A minibinder against a bacterial universal stress protein

A histidine at the head of the last strand marked the binding site on this bacterial universal stress protein. The strand offered backbone hydrogen bonds to a partner, with nonpolar side chains on and around it. All structures and binding outcomes described here came from computational prediction, not measurement.

Target sequence: MKILVAHDGSAHASKALEEAGRMAILMGAEMTIVTVAPDLCLSDEVSDSECKLITESIYSQAEGDMKKVTAELATKGIKAEIVIKDGHPAEKIIDTAKEIGADLIVVGCHGRHGAKRFFLGSISSKIVEHAACHVLVIK

Starting binder, 64 residues: DDDIRDEALFKDKDGDRYELYVDKNLKVDVENVSAKGKLDVEVDGDTVKFSVNDKTIFYLELKQ

Co-folded model of the target and the binder:
């Protein structure tokens, strides 16, 4: 059984990650953590070389953050693989679940900023609606 | 009332949704009436096992 956990750095994501880690131990499941970095190449005014530098910096920061997360989990006996994506979070999380053959996606209830009115739904809502595998949203 | 808060939302691969509410007395409320009887719930000590079609899908911990 393969579990994919979405992690955005929020307290809710950390709770979801701990819960997923415990259930992975209990089931003997493989666990993968996906984090989706924002696309900061927002306009045509950013040159290709500037976009490459921004993207490399974002991935480097995400790798550093994820190493800290996996180190903390390892102290609790939880092993996880890391996947870093960039783009639209819900789409990339769903795509990653397909790529690895995940049986369950685990996400937290709230993101870093919470819901904004012009978002028609939260990232978790889109995952619940569109993912082809099981989804667990932890409050 | 904290005892009535949703603890988790589960959507199975068939699209059936369950709002799960787990406390120290093991009160699991399932809100998706179309899927009643598909989700099996079993308590083992401080953990609650959730299964679909005799396959364990996840665990939640009893809230203390």

In the starting model, binder Glu7, Leu9 and Lys11, in strand 1, paired through their backbones with target Lys139, Val137 and Val135. Binder Phe10, Lys13 and Ile57 gathered around the histidine, target His134. From strand 6, binder Phe58, Tyr59 and Glu61 reached the target helix bearing Arg22, Met23, Leu26 and Met27. Mutations refer to the binder, and each mutant was compared with its parent, the best design up to that point.

1. With D6L+L9W, both in strand 1, the modelled interface improved. Asp6 had made no steady contact, whereas Leu6 lay against target Ile138, a natural partner for an aliphatic side chain. Trp9 kept the backbone bond to target Val137 and exchanged Val128 for Phe118 and Leu120. Binder Arg5 also gained a salt bridge to target Glu19. The credit could not be divided between the mutations, and this mutant became the parent.

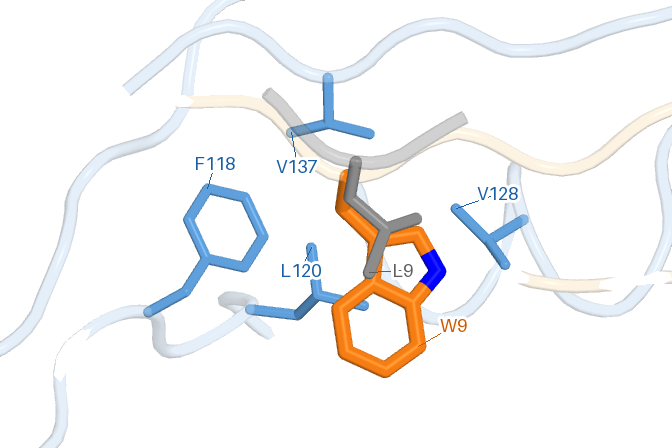
L9W with target Phe118, Leu120, Val128 and Val137, showing the old side chain in gray, the new in orange and target residues in blue. Throughout, dashed lines are the polar contacts of just the one model drawn; a bond that most other predictions lack is treated as absent in the text.

2. L6S+E19R, in strands 1 and 2, was predicted to bind worse. The small, polar Ser6 let go of target Ile138. Binder Glu19 had formed a salt bridge with target Arg117, which an arginine of like charge could not replace. Either loss may have counted, and the parent was retained.

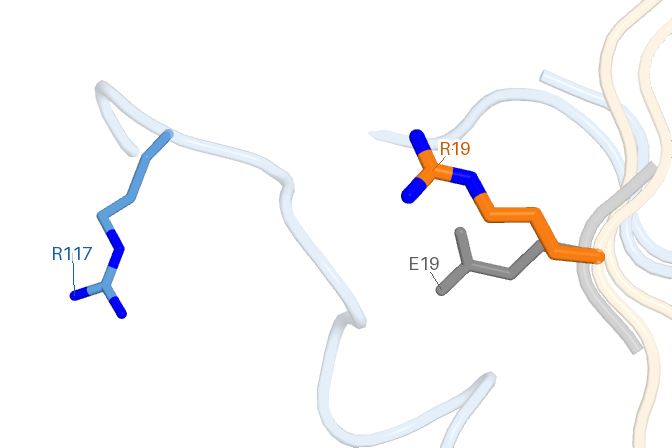
E19R beside target Arg117.

3. The modelled interface deteriorated sharply with F58M+Y59E, in strand 6. Phe58 had spanned target Met23 and Leu136, but Met58 held only Met23. Tyr59 had covered target Leu26 and Met27, while Glu59 merely grazed Leu26. This nonpolar patch probably suited broad rings better than a flexible chain and a carboxylate.

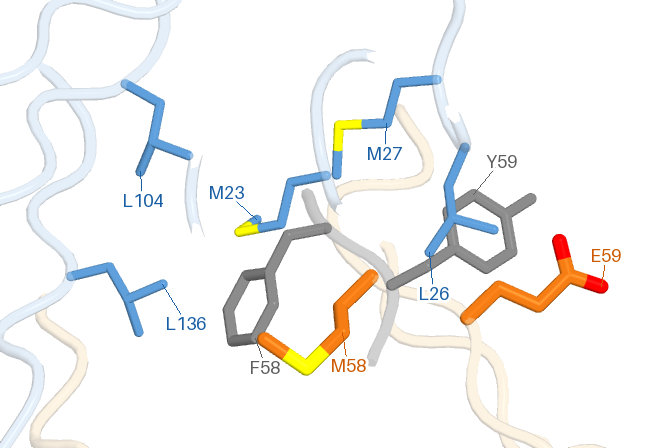
F58M+Y59E among target Met23, Leu26, Met27, Leu104 and Leu136.

4. K11D+F58Y, in strands 1 and 6, was predicted to bind far worse, and no reliable pose emerged. Lys11 had rested on target Val128 and Val135 while hydrogen-bonding to the backbone of Val128, Ala131 and Cys133. Aspartate is short and cannot donate such bonds. Tyr58 would also have brought a hydroxyl toward target Met23 and Leu136, so either mutation could have been responsible.

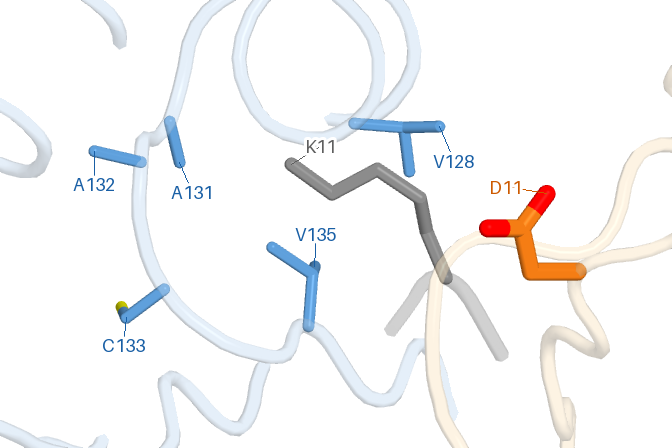
K11D overlaid on the parent's pose, near target Val128, Ala131, Cys133 and Val135.

5. For R5K+I57Y, in strands 1 and 6, the prediction was worse binding. Lys5 kept the positive charge but lost the salt bridge to target Glu19, only brushing target Lys15. Arginine's longer reach may have mattered. Tyr57 met target His134 as isoleucine had, so the larger ring gained no evident new partner.

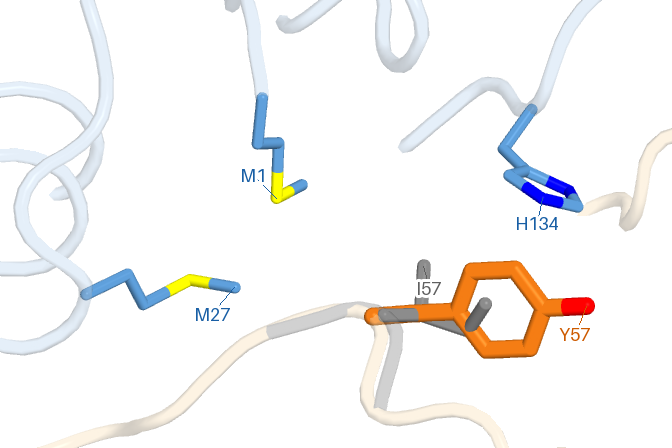
I57Y with target Met1, Met27 and His134.

6. E7M+F58V, again in strands 1 and 6, made the modelled interface deteriorate greatly. Glu7 had held target Lys139 by both a backbone bond and a salt bridge. Met7 instead lay on target Phe118 and Leu120 and bonded to the backbone of Val137, the parent's partner for binder Trp9, suggesting that the strand pairing had slipped. Val58 still touched target Met23 and Leu136, though with a smaller side chain.

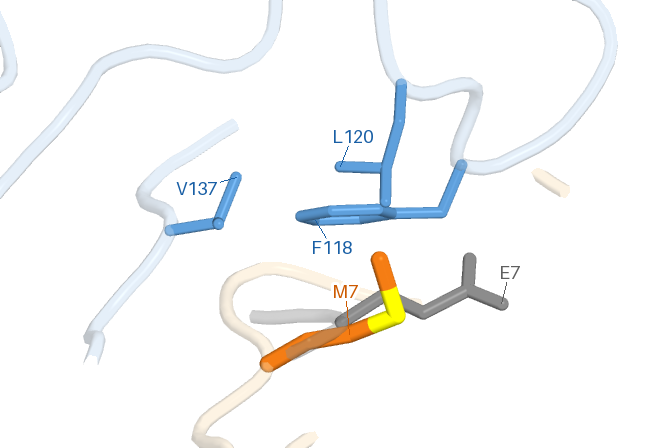
E7M near target Phe118, Leu120 and Val137, with the parent overlaid on the mutant's pose.

7. W9L+D12S, in strand 1, was predicted to bind better. The restored Leu9 lay between target Phe118 and Val128 and kept its backbone bond to Val137. Ser12, like the aspartate before it, scarcely reached target His134. Elsewhere, binder Ile4 and Glu7 engaged target His113, and binder Glu19 settled against target Phe118. The result suggested that tryptophan had not been essential to the earlier gain, although neither mutation was tested alone. This mutant became the parent, carrying D6L and D12S relative to the start.

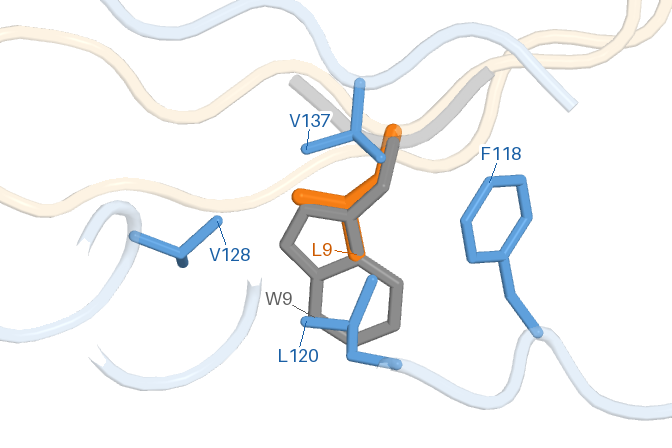
W9L among target Phe118, Leu120, Val128 and Val137.

8. Predicted binding was far worse for F10Y+K11V, in strand 1, which could not be placed with confidence. Phe10 had lain against target His134 and Leu136, where an added hydroxyl might have been hard to accommodate. Valine suits strands, but it lacks the amino group with which Lys11 had bonded to the backbone of target Val128 and Ala131.

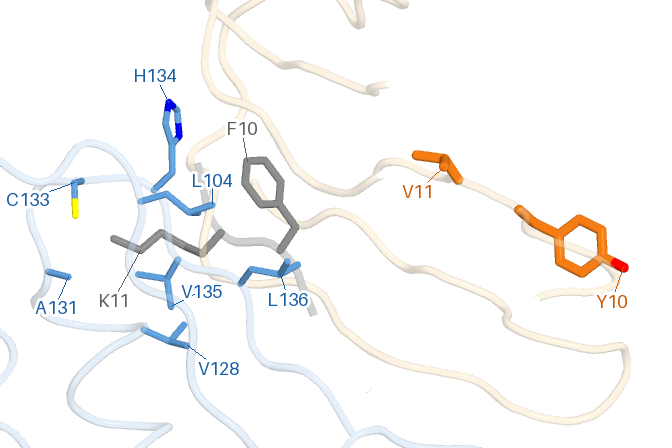
F10Y+K11V overlaid on the parent's pose, with target Val128, Ala131, His134, Val135 and Leu136.

9. R5Y+Y21P, in strands 1 and 2, was predicted to bind much worse and gave no dependable pose. Tyrosine removed the charge that Arg5 had offered target Glu19. Tyr21 had only skimmed target Lys116, but proline lacks a backbone NH and may have disturbed the binder's own sheet.

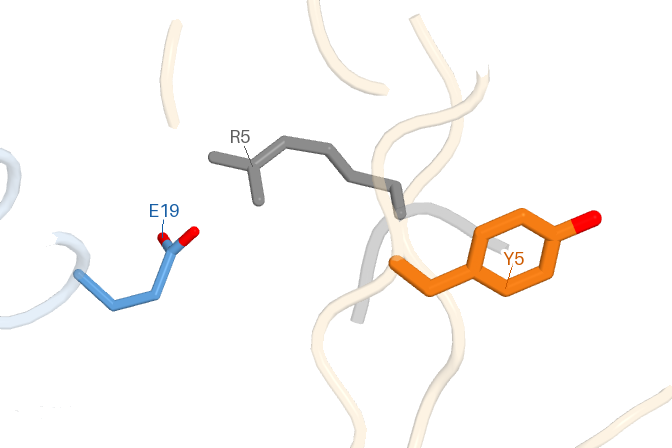
R5Y beside target Glu19.

10. With Y21P+D40E, in strands 2 and 4, the modelled interface deteriorated severely, again leaving the pose uncertain. Asp40 had no steady target contact, and glutamate was a conservative replacement. Lost contacts thus explained little, and suspicion fell on the strand proline shared with mutant 9.

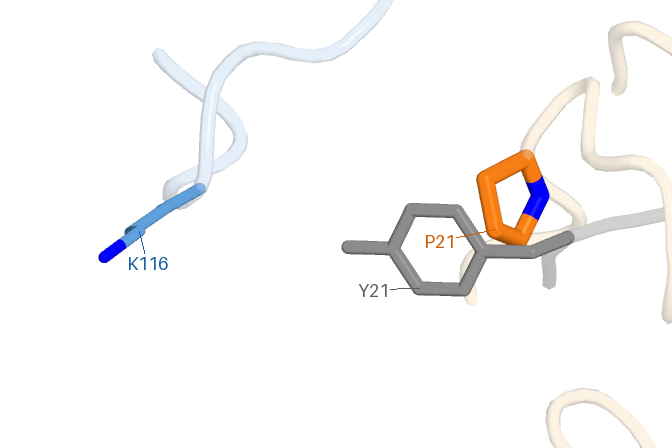
Y21P overlaid on the parent's pose, near target Lys116.

11. The strand 1 pair R5M+E7A was predicted to bind far worse, with no trustworthy placement. Neutral side chains could not maintain the salt bridges from Arg5 to target Glu19 and from Glu7 to target Lys139. Alanine also lacked the carboxylate for bonding to target His113. This end of the strand apparently depended on complementary charge.

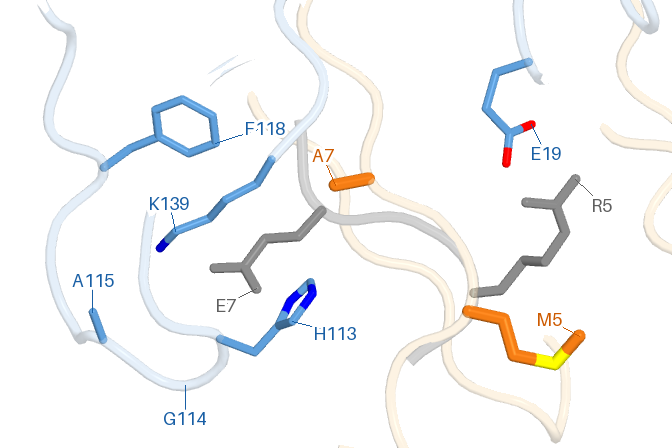
R5M+E7A overlaid on the parent's pose, with target Glu19, His113, Phe118 and Lys139.

12. Under R5Y+I57V, in strands 1 and 6, the modelled interface deteriorated. Tyr5 leaned on target Glu19 and hydrogen-bonded to it, perhaps an incomplete substitute for the salt bridge. The shorter Val57 still touched target His134, while binder Lys11 lost its packing against target Val135. Since R5Y allowed a pose here, proline became the likelier cause of the larger loss in mutant 9.

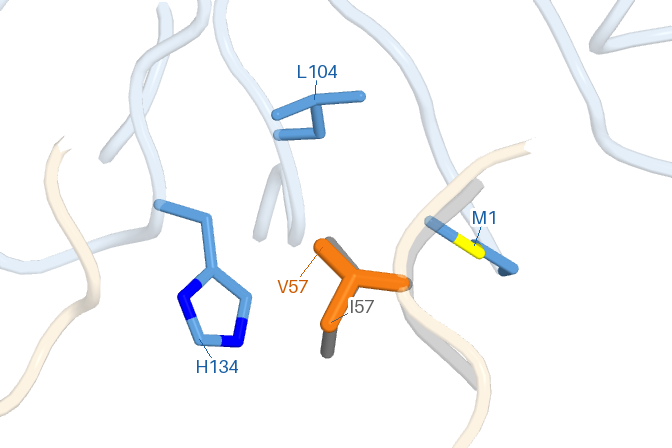
I57V with target Met1, Leu104 and His134.

13. E7N+A8L, in strand 1, was predicted to bind much worse. Asn7 preserved the backbone bond to target Lys139 but lost the salt bridge and the hydrogen bond to target His113. Leu8 pressed on target Leu136 and Ile138, which alanine had hardly reached, yet binder Leu6 lost Ile138 and binder Leu9 lost target Val128. The added bulk may have displaced existing packing.

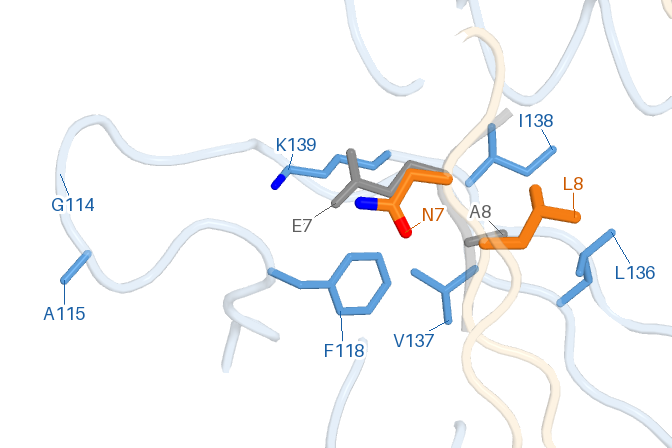
E7N+A8L with target Phe118, Leu136, Val137, Ile138 and Lys139.

14. A large deterioration of the modelled interface followed L20K+I57R, in strands 2 and 6, and no pose was convincing. Leu20 had made only slight contact with target Leu136, so lysine may have harmed the binder's own packing. Arg57 put a charge where isoleucine had rested on target His134. Tyrosine and valine had both kept that contact, hinting at a preference for uncharged residues.

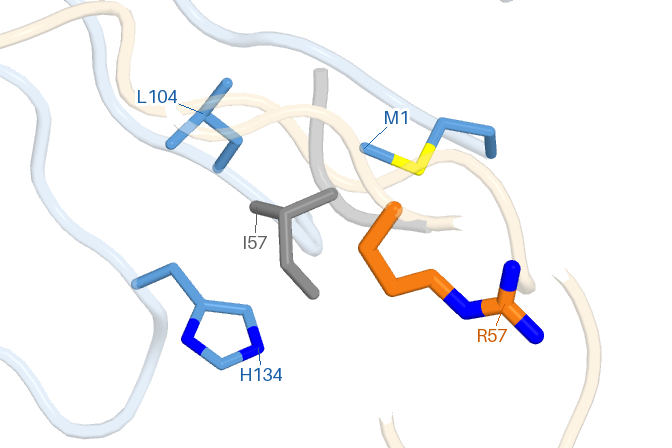
I57R overlaid on the parent's pose, near target Met1, Leu104 and His134.

15. R5S+T56A, in strands 1 and 6, was predicted to bind far worse. Ser5 lost the salt bridge to target Glu19, and position 56 went from grazing target Met27 to grazing His134. The pose shifted, and binder Ile4 and Glu7 lost target His113. A missing charged anchor could have allowed the movement, though T56A might have contributed.

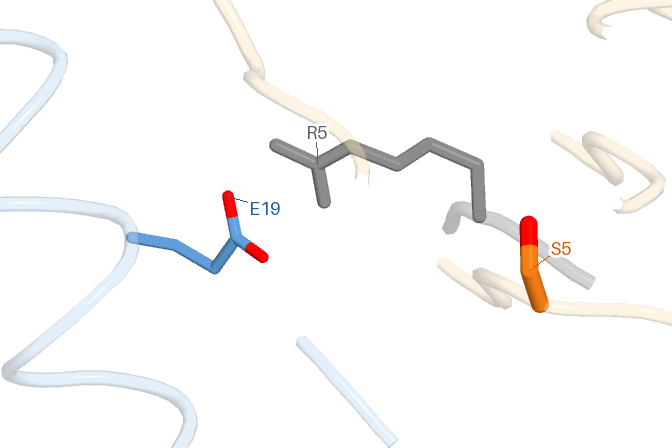
R5S beside target Glu19.

16. The modelled interface deteriorated greatly with F10N+R17M, in strands 1 and 2, and the binder's position became uncertain. Asparagine offered a small polar group where Phe10 had covered target His134 and Leu136. Arg17 had lain on target Val128, a contact methionine could in principle supply, so the lost ring seemed the likelier cause.

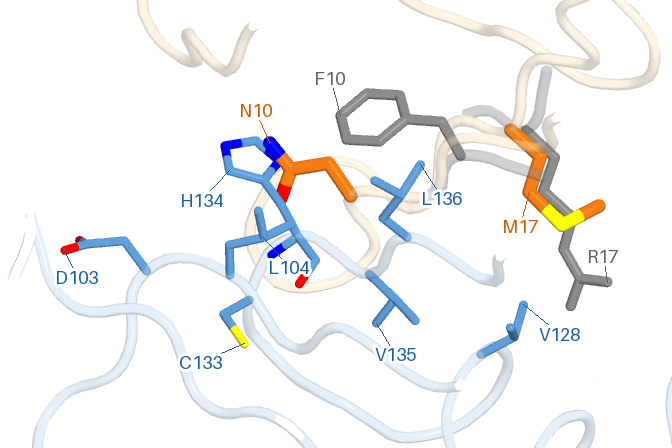
F10N+R17M overlaid on the parent's pose, with target Val128, His134, Val135 and Leu136.

17. R5W+K11D, both in strand 1, was predicted to bind far worse. Trp5 made a backbone hydrogen bond to target Lys15 but no salt bridge to target Glu19. Asp11 kept the strand pairing with target Val135 and still touched Val128, yet lost the hydrogen bonds to the backbone of Val128 and Ala131. Those carbonyls, near a helix end, probably favored a positively charged donor.

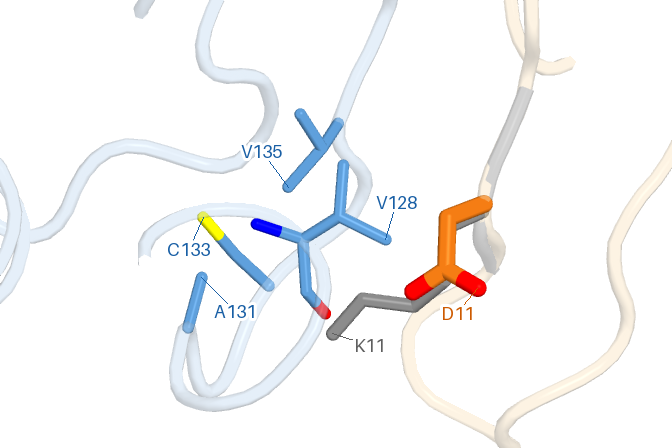
K11D with target Val128, Ala131, Cys133 and Val135.

The best design was mutant 7, which differed from the start only by D6L+D12S. It had a confidently modelled interface and was predicted to bind far better than the starting binder.

Final sequence: DDDIRLEALFKSKDGDRYELYVDKNLKVDVENVSAKGKLDVEVDGDTVKFSVNDKTIFYLELKQ

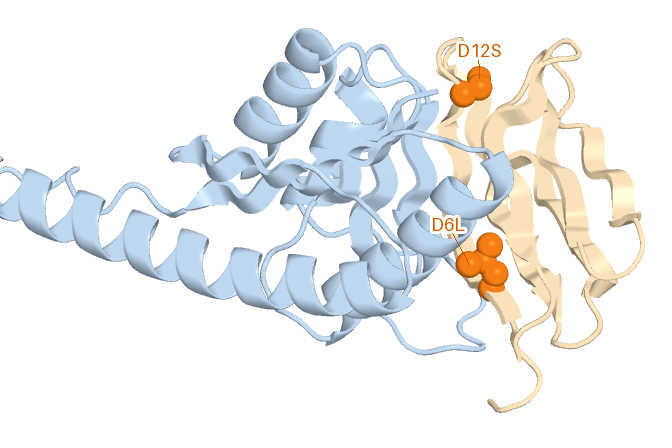
The final complex, with the target in pale blue, the binder in pale orange and side chains that differ from the start as orange spheres.

Because mutations always came in pairs, preferences at single positions remained inferences. The predictions favored a binder strand paired with target Val135, Val137 and Lys139 and secured by three charged side chains. These were binder Arg5 for target Glu19, binder Glu7 for target Lys139 and His113, and binder Lys11 for the backbone of target Val128 and Ala131.

For packing, they favored binder Leu6 on target Ile138, Leu9 between target Phe118 and Val128, and Phe10 and Ile57 around target His134. Aromatic rings at binder positions 58 and 59 suited target Met23, Leu26, Met27 and Leu136. The predictions argued against removing or reversing the anchoring charges, placing polar or charged groups on these nonpolar patches, enlarging binder Ala8, or putting proline in strand 2.